# An antibody against the charged helix and adjoining loop of PurS

How does one antibody hold a surface that is highly charged in one place and oily right beside it? That is the problem posed by this site on PurS, a subunit of phosphoribosylformylglycinamidine synthase from Thermococci. Charged groups need partners to replace the water they lose on burial, while nonpolar groups are best covered up. Every structure and outcome here comes from computation, and none is a laboratory measurement.

Target sequence: MKWKVKVIVRLKEGLNDPEGRVIGNALKNLGFSVENLRVPKYFEFELESERPEEEVEEMCRKLLANPLIHEWEYSIEPVS

Starting antibody Fv: VH: QITLKESGPTLVKPTQTLTLTCTVSGFSLTEYRVHWIRQPPGKALEWLGVIDWEDNKAYNAAFMSRLTITKDNSKNQVVLTMNNMDPVDTATYYCARDLDPDGDLAYWGQGTLVTVSS VL: DIQMTQSPSSLSASVGDRVTITCKASQDILKYLAWYQQKPGKAPKLLIYDATNRFTGVPDRFSGSGYGTDFTFTISSLQPEDIATYFCQQQRKFPFTFGQGTKLEIK

This is the structural model for those sequences.
Amino acid sequence: MKWKVKVIVRLKEGLNDPEGRVIGNALKNLGFSVENLRVPKYFEFELESERPEEEVEEMCRKLLANPLIHEWEYSIEPVS
Amino acid sequence: QITLKESGPTLVKPTQTLTLTCTVSGFSLTEYRVHWIRQPPGKALEWLGVIDWEDNKAYNAAFMSRLTITKDNSKNQVVLTMNNMDPVDTATYYCARDLDPDGDLAYWGQGTLVTVSS
Amino acid sequence: DIQMTQSPSSLSASVGDRVTITCKASQDILKYLAWYQQKPGKAPKLLIYDATNRFTGVPDRFSGSGYGTDFTFTISSLQPEDIATYFCQQQRKFPFTFGQGTKLEIK
């Protein structure tokens, strides 16, 4: 069965986001009142699978994220 | 041959800092995570934390305020530091390597009993 | 945190008996459940990973099943050397959490 998958990967609460900090500081220097800017990763793809939730979890644990520092969430919808 | 071995003091006084060293062989700390787990006498195992190949760390929130895990890749050593020891922290302490890719704890050290006496 | 509840707490059986131990997770852990054997004074030994897969060198009499929240560990024909405490562990999310254990004795 074919699935549309969307994955968001974020750093865990309290961890520094170096890219977010750099961008946030640059925006402050431009005069914007920005706080706590974060830069998550986003993936969209199609997956042919009999166990889509299990396979997406494996992708995140092995490659798309790092369980020690990231949290992820995903949506999985059938492609009809 | 994959081995892990815990070393350090077996007796600690309350309020002191515990430092345990896990010496590994047969695998690289640049490729695998190492976990620390403890078991109080007659009780369930408690996961303490983990360090990965890039020095990323995760800690059990119950111990986070007094727990530090570090490593030295060239010495094949992972170090557990736990501040402010209390008699309830008396336990056998283990280091373990997970099974790639799933994080199962396949390889354990023999453990070291740490007694915290008042 | 994900709580792991194991049943029964202790079990007595005869050599050759089929032994079944269950483990329930407080949240969905998919397949990410392991079973361990621990003998007194020894480190835990991994038997089953990903709910159903035997680790290297583990005899065929040990098996696991389940998915999601309800898991079962089975010894098909109990042997004298199987006297130990058995426990489950989830590894879907940190902190990893363990069942309280099942002490297995032989009559």

HC and LC mark the antibody's heavy and light chains, and numbering is sequential along each chain. On the target, a helix presents E53, E54, E57, E58 and R61, and a loop presents N66, P67, L68 and I69. Each design is made from and compared with the best so far, called the working design.

## The target loop and CDR-L3

What happens when HC D52I replaces an aspartate in CDR-H2 with isoleucine?

Result: A large predicted loss, and the starting design stays. The aspartate hydrogen-bonds to target N66 and rests against target L68. With isoleucine, the antibody cannot be placed reliably, so its new contacts are unknown. A branched hydrocarbon cannot make that hydrogen bond, which is probably part of the cost.

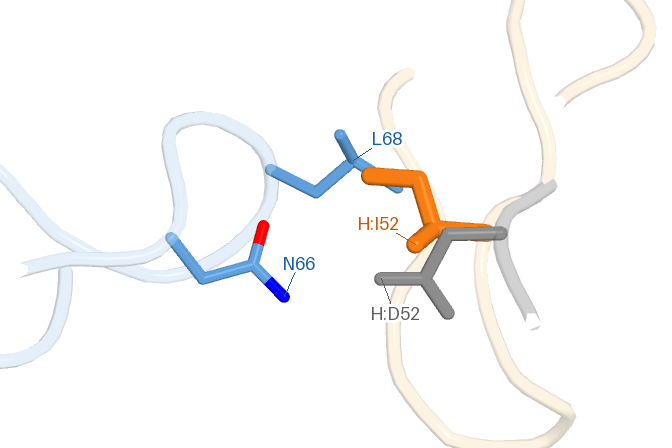
HC D52I is laid onto the earlier design's pose near target N66 and L68, with the old side chain gray, the new one orange and target residues blue. Throughout, dashed lines are the polar contacts of just the one model drawn; a bond that most other predictions lack is treated as absent in the text.

What does HC A58L, a larger nonpolar side chain in the same CDR, do?

Result: The design ranks about the same, and alanine stays. Both residues touch target L68, and the extra carbons find no new partner.

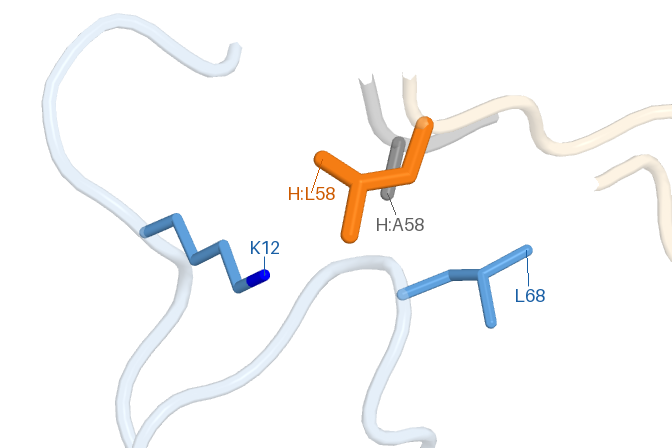
HC A58L is shown with target K12 and L68.

How does LC Q91Y, an aromatic ring in place of an amide in CDR-L3, fare?

Result: It is predicted to strengthen binding and joins the working design. Both residues hydrogen-bond to target R61 through the backbone, so the direct contact does not explain the gain. Elsewhere, HC D100 gains a salt bridge to target K62. The ring may help settle the neighboring loops, though that is an inference.

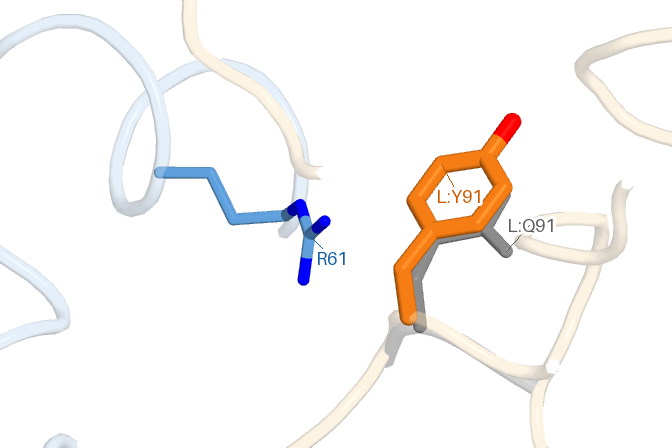
LC Q91Y is shown with target R61.

What if HC V50D puts a carboxylate in place of a CDR-H2 valine?

Result: Computed binding goes down, so valine is kept. Either side chain lies against target L68, but leucine offers a charge nothing in exchange for lost water. The contact survives while its chemistry apparently worsens.

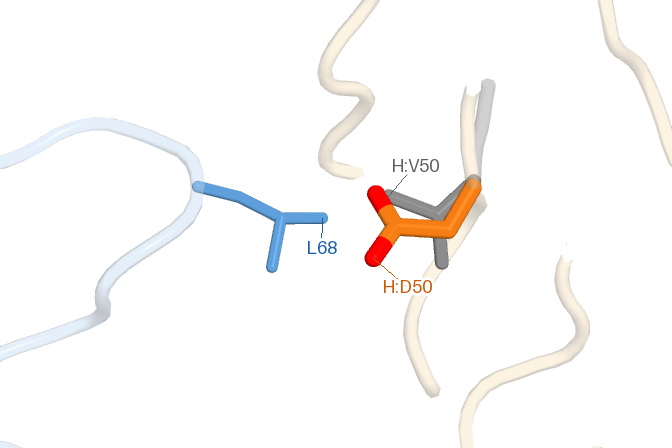
HC V50D is shown with target L68.

## Light-chain loops and heavy-chain aspartates

What follows when LC F55A removes a ring from CDR-L2?

Result: Predicted binding is essentially unchanged, and phenylalanine remains. Neither residue makes lasting contact with the target. The salt bridge from HC D100 to target K62 disappears without evident cost, which suggests that it contributes little.

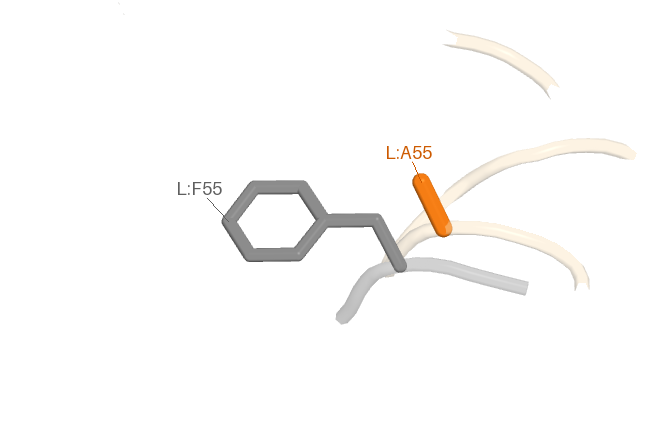
LC F55A is shown, with no target residue close enough to draw.

And if LC L30F adds a ring to CDR-L1?

Result: The ranking holds about level, and the substitution is not carried forward. In the working design, leucine touches target E57. Phenylalanine also reaches target E53, and LC Y67 gains a hydrogen bond to target E54. Added contacts need not add up to a predicted gain.

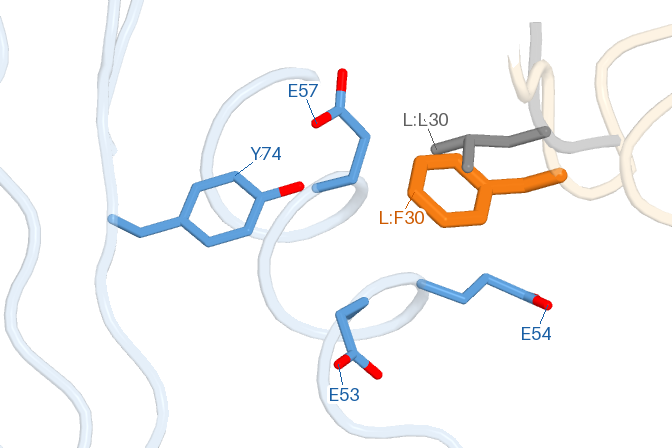
LC L30F is shown with target E53, E54, E57 and Y74.

How does HC D52N, which swaps the CDR-H2 carboxylate for an amide, compare?

Result: It is computed to be unfavorable, and aspartate stays. Asparagine still meets target L68 but loses the hydrogen bond to target N66, which now pairs with HC N56. The HC D100 salt bridge also goes. Since both asparagine and isoleucine fall short, the position seems to favor the carboxylate, with a similarly shaped polar group costing less than a hydrocarbon.

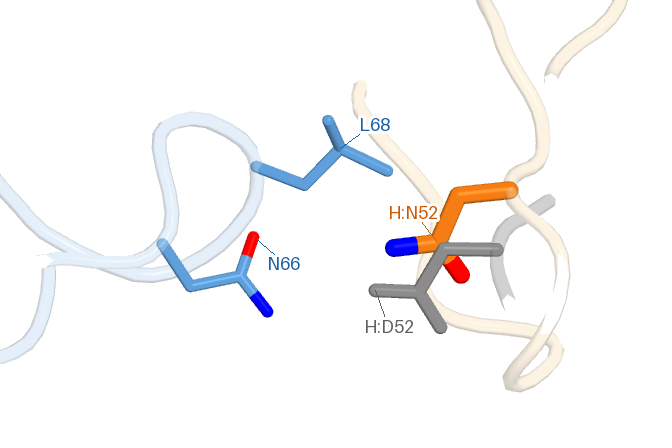
HC D52N is shown with target N66 and L68.

What comes of HC D102W, a tryptophan for an aspartate in CDR-H3?

Result: The design ranks lower and is set aside. The aspartate sits near the like charge of target E58, but it also makes a salt bridge and a backbone hydrogen bond to target R61. Tryptophan simply leans on target R61 and K62, and the HC D100 salt bridge is lost. Pairing with the arginine appears to be worth more than relief from the repulsion.

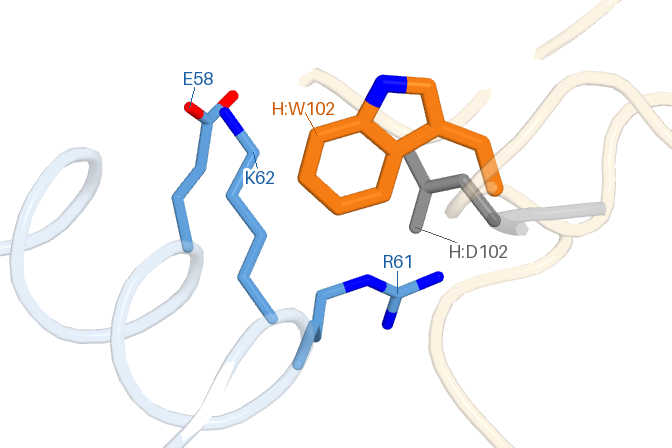
HC D102W is shown with target E58, R61 and K62.

## Aromatic residues of CDR-L1 and CDR-L3

What does LC Y32N, from tyrosine to a small amide in CDR-L1, do?

Result: Computed binding falls sharply, and tyrosine is retained. Its ring lies against target E57 and R61, and it hydrogen-bonds to target E58. The asparagine design yields no trustworthy pose. Presumably the short amide can supply neither the ring's surface nor its reach.

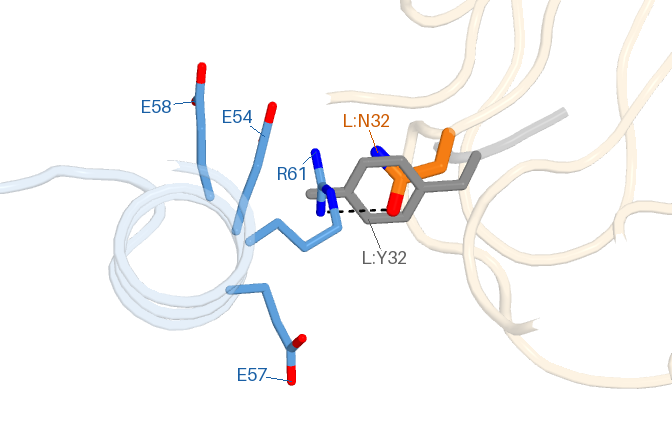
LC Y32N is shown with target E54, E57, E58 and R61.

Where does LC F94A, a methyl group in place of a CDR-L3 aromatic side chain, rank?

Result: It ranks lower, so phenylalanine stays. The ring covers target P67 and L68, whereas alanine keeps no stable contact. HC R33 and HC N56 also lose touch with target L68, suggesting that the ring helps seat this loop against both antibody chains.

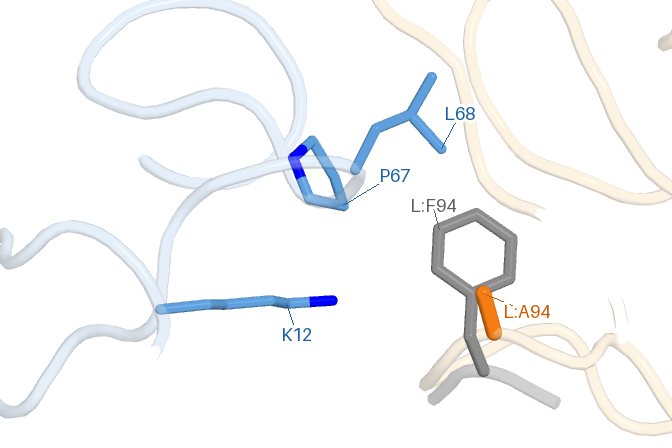
LC F94A is shown with target K12, P67 and L68.

## The CDRs around the charged helix

What happens when LC L30M trades the branched CDR-L1 leucine for methionine?

Result: A predicted gain, and methionine enters the working design. Where leucine touches only target E57, methionine extends along target E53, E54 and E57. Glutamates have nonpolar methylene groups below their charged tips, and a flexible, unbranched chain may fit these better than leucine or a rigid ring does.

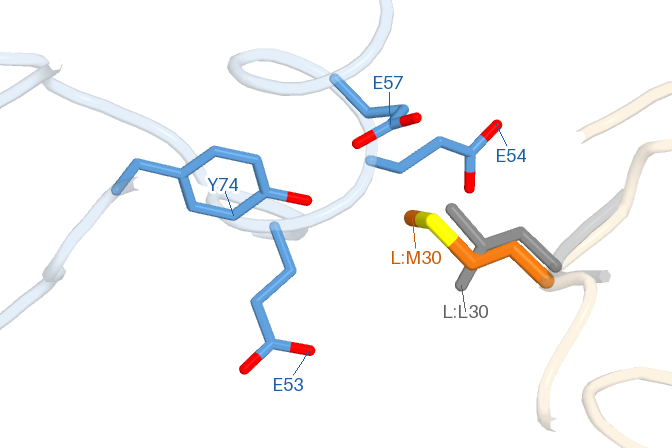
LC L30M is shown with target E53, E54, E57 and Y74.

What is the effect of LC A51G, which takes a methyl group from CDR-L2?

Result: There is no clear change in computed binding, and alanine is kept. Neither residue is in regular contact with the target, and any added backbone freedom seems to matter little.

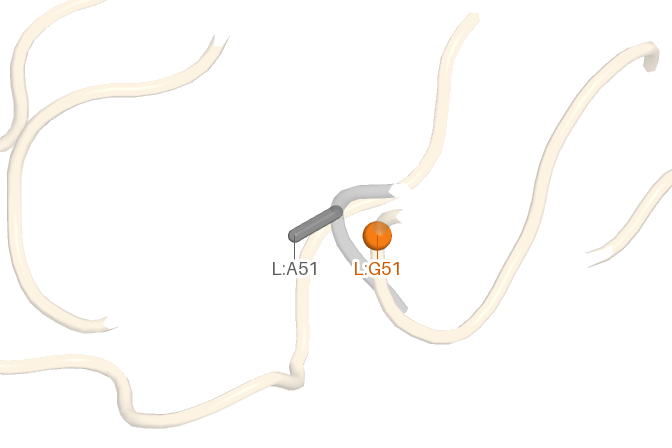
LC A51G is shown, with no target residue close enough to draw.

How does LC Y32D, an acid in place of the CDR-L1 tyrosine, fare?

Result: It is predicted to weaken binding greatly and is dropped. Aspartate forms a salt bridge to target R61 but gives up the tyrosine's packing across target E57, E58 and R61, along with its hydrogen bond. HC D102 loses its backbone bond to target R61 and no longer lies near target E58, while LC K31 loses its salt bridge to target E54. LC K31 and LC R92 both end up near the like charge of target R61. The new ion pair seems to come at the expense of the surrounding network.

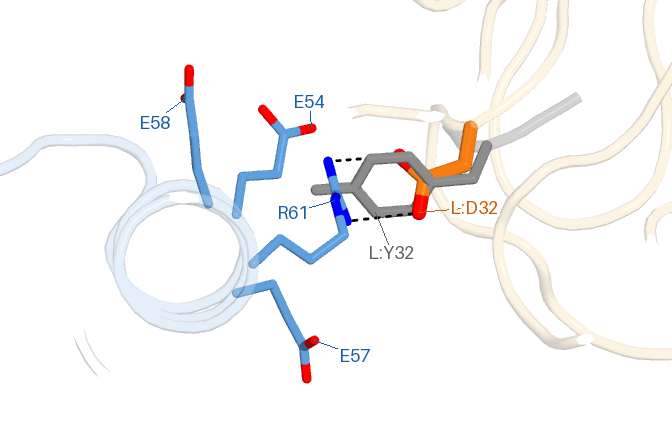
LC Y32D is shown with target E54, E57, E58 and R61.

What if HC P101N replaces the CDR-H3 proline with asparagine?

Result: Computed binding goes up, and this becomes the working design. Although the proline touches target K62 in the starting design, neither residue holds a steady target contact in this comparison, so contacts do not explain the gain. Releasing proline's backbone constraint might let the loop sit more comfortably.

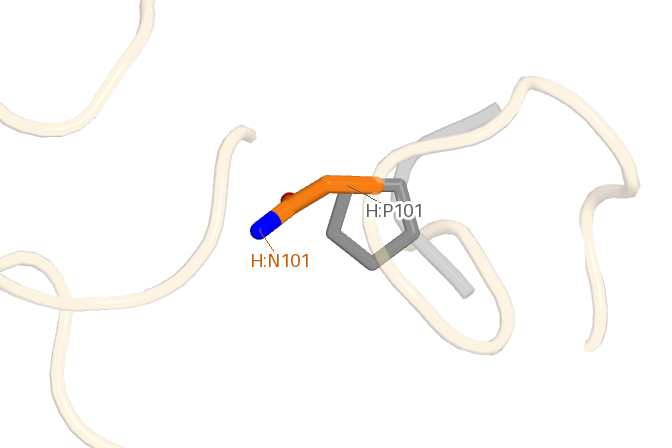
HC P101N is shown, with no target residue close enough to draw.

In this background, what does LC M30L, a return to leucine in CDR-L1, do?

Result: The design ranks lower, and methionine stays. Here methionine lies along target E54 and E57, while leucine keeps only the latter. LC D28 also comes near the like charge of target E53. Of the residues tried at this position, only methionine touches target E54, which may account for its advantage.

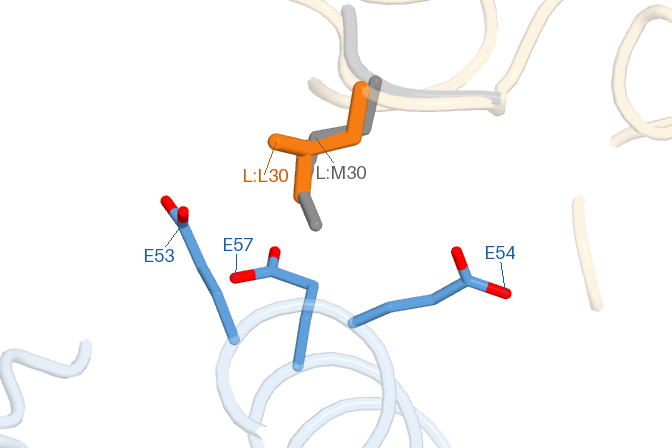
LC M30L is shown with target E53, E54 and E57.

How does LC Y32I, an aliphatic side chain in place of the CDR-L1 tyrosine, compare?

Result: It is computed to be strongly unfavorable, and tyrosine remains. Isoleucine touches target R61 but loses target E57 and E58, including the hydrogen bond. LC M30 picks up target E53, yet LC K31 loses its salt bridge to target E58 and LC R92 its backbone bond to target R61. An amide, an acid and a hydrocarbon all rank far lower here, so a broad ring with a polar tip is probably what suits this spot.

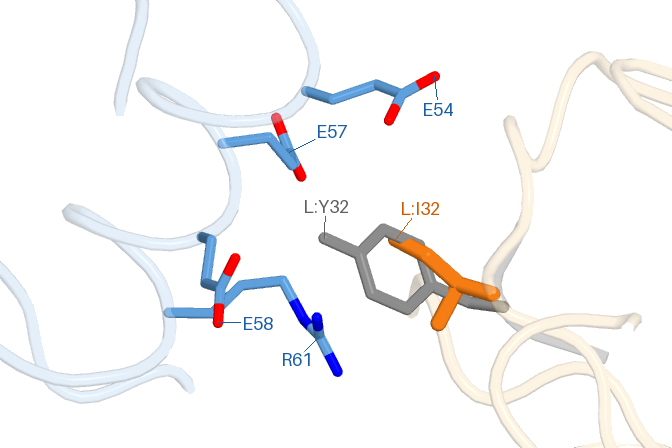
LC Y32I is shown with target E54, E57, E58 and R61.

## The whole interface

The best design carries LC Q91Y, LC L30M and HC P101N. It ranks far above the start, and its interface is predicted with moderate confidence.

Final sequence: VH: QITLKESGPTLVKPTQTLTLTCTVSGFSLTEYRVHWIRQPPGKALEWLGVIDWEDNKAYNAAFMSRLTITKDNSKNQVVLTMNNMDPVDTATYYCARDLDNDGDLAYWGQGTLVTVSS VL: DIQMTQSPSSLSASVGDRVTITCKASQDIMKYLAWYQQKPGKAPKLLIYDATNRFTGVPDRFSGSGYGTDFTFTISSLQPEDIATYFCQQYRKFPFTFGQGTKLEIK

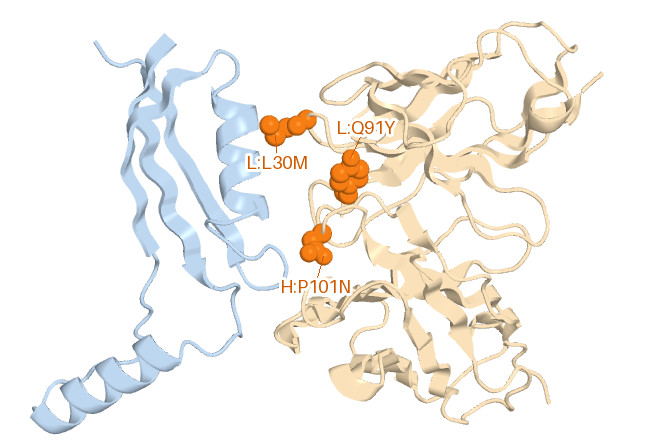
The final complex is shown with the target pale blue, the antibody pale orange and the side chains that differ from the start as orange spheres.

What, then, does this target want? Along the helix, the predictions favor tyrosine at LC 32, spanning target E57, E58 and R61, with a flexible methionine at LC 30. LC K31 and LC R92 supply positive partners for the glutamates, though neither is varied here. Target R61 takes backbone hydrogen bonds from LC Y91, LC R92 and HC D102. Tyrosine at LC 91 and asparagine at HC 101 are favored too, perhaps through loop shape.

At the target loop, the predictions favor aspartate at HC 52 for target N66, and nonpolar cover for target L68 from LC F94 and HC V50. They argue against a negative charge at HC 50, trimming LC F94, or replacing LC Y32, HC D52 or HC D102 with the residues tried. Extra bulk alone, as leucine at HC 58 or phenylalanine at LC 30, brings no predicted gain.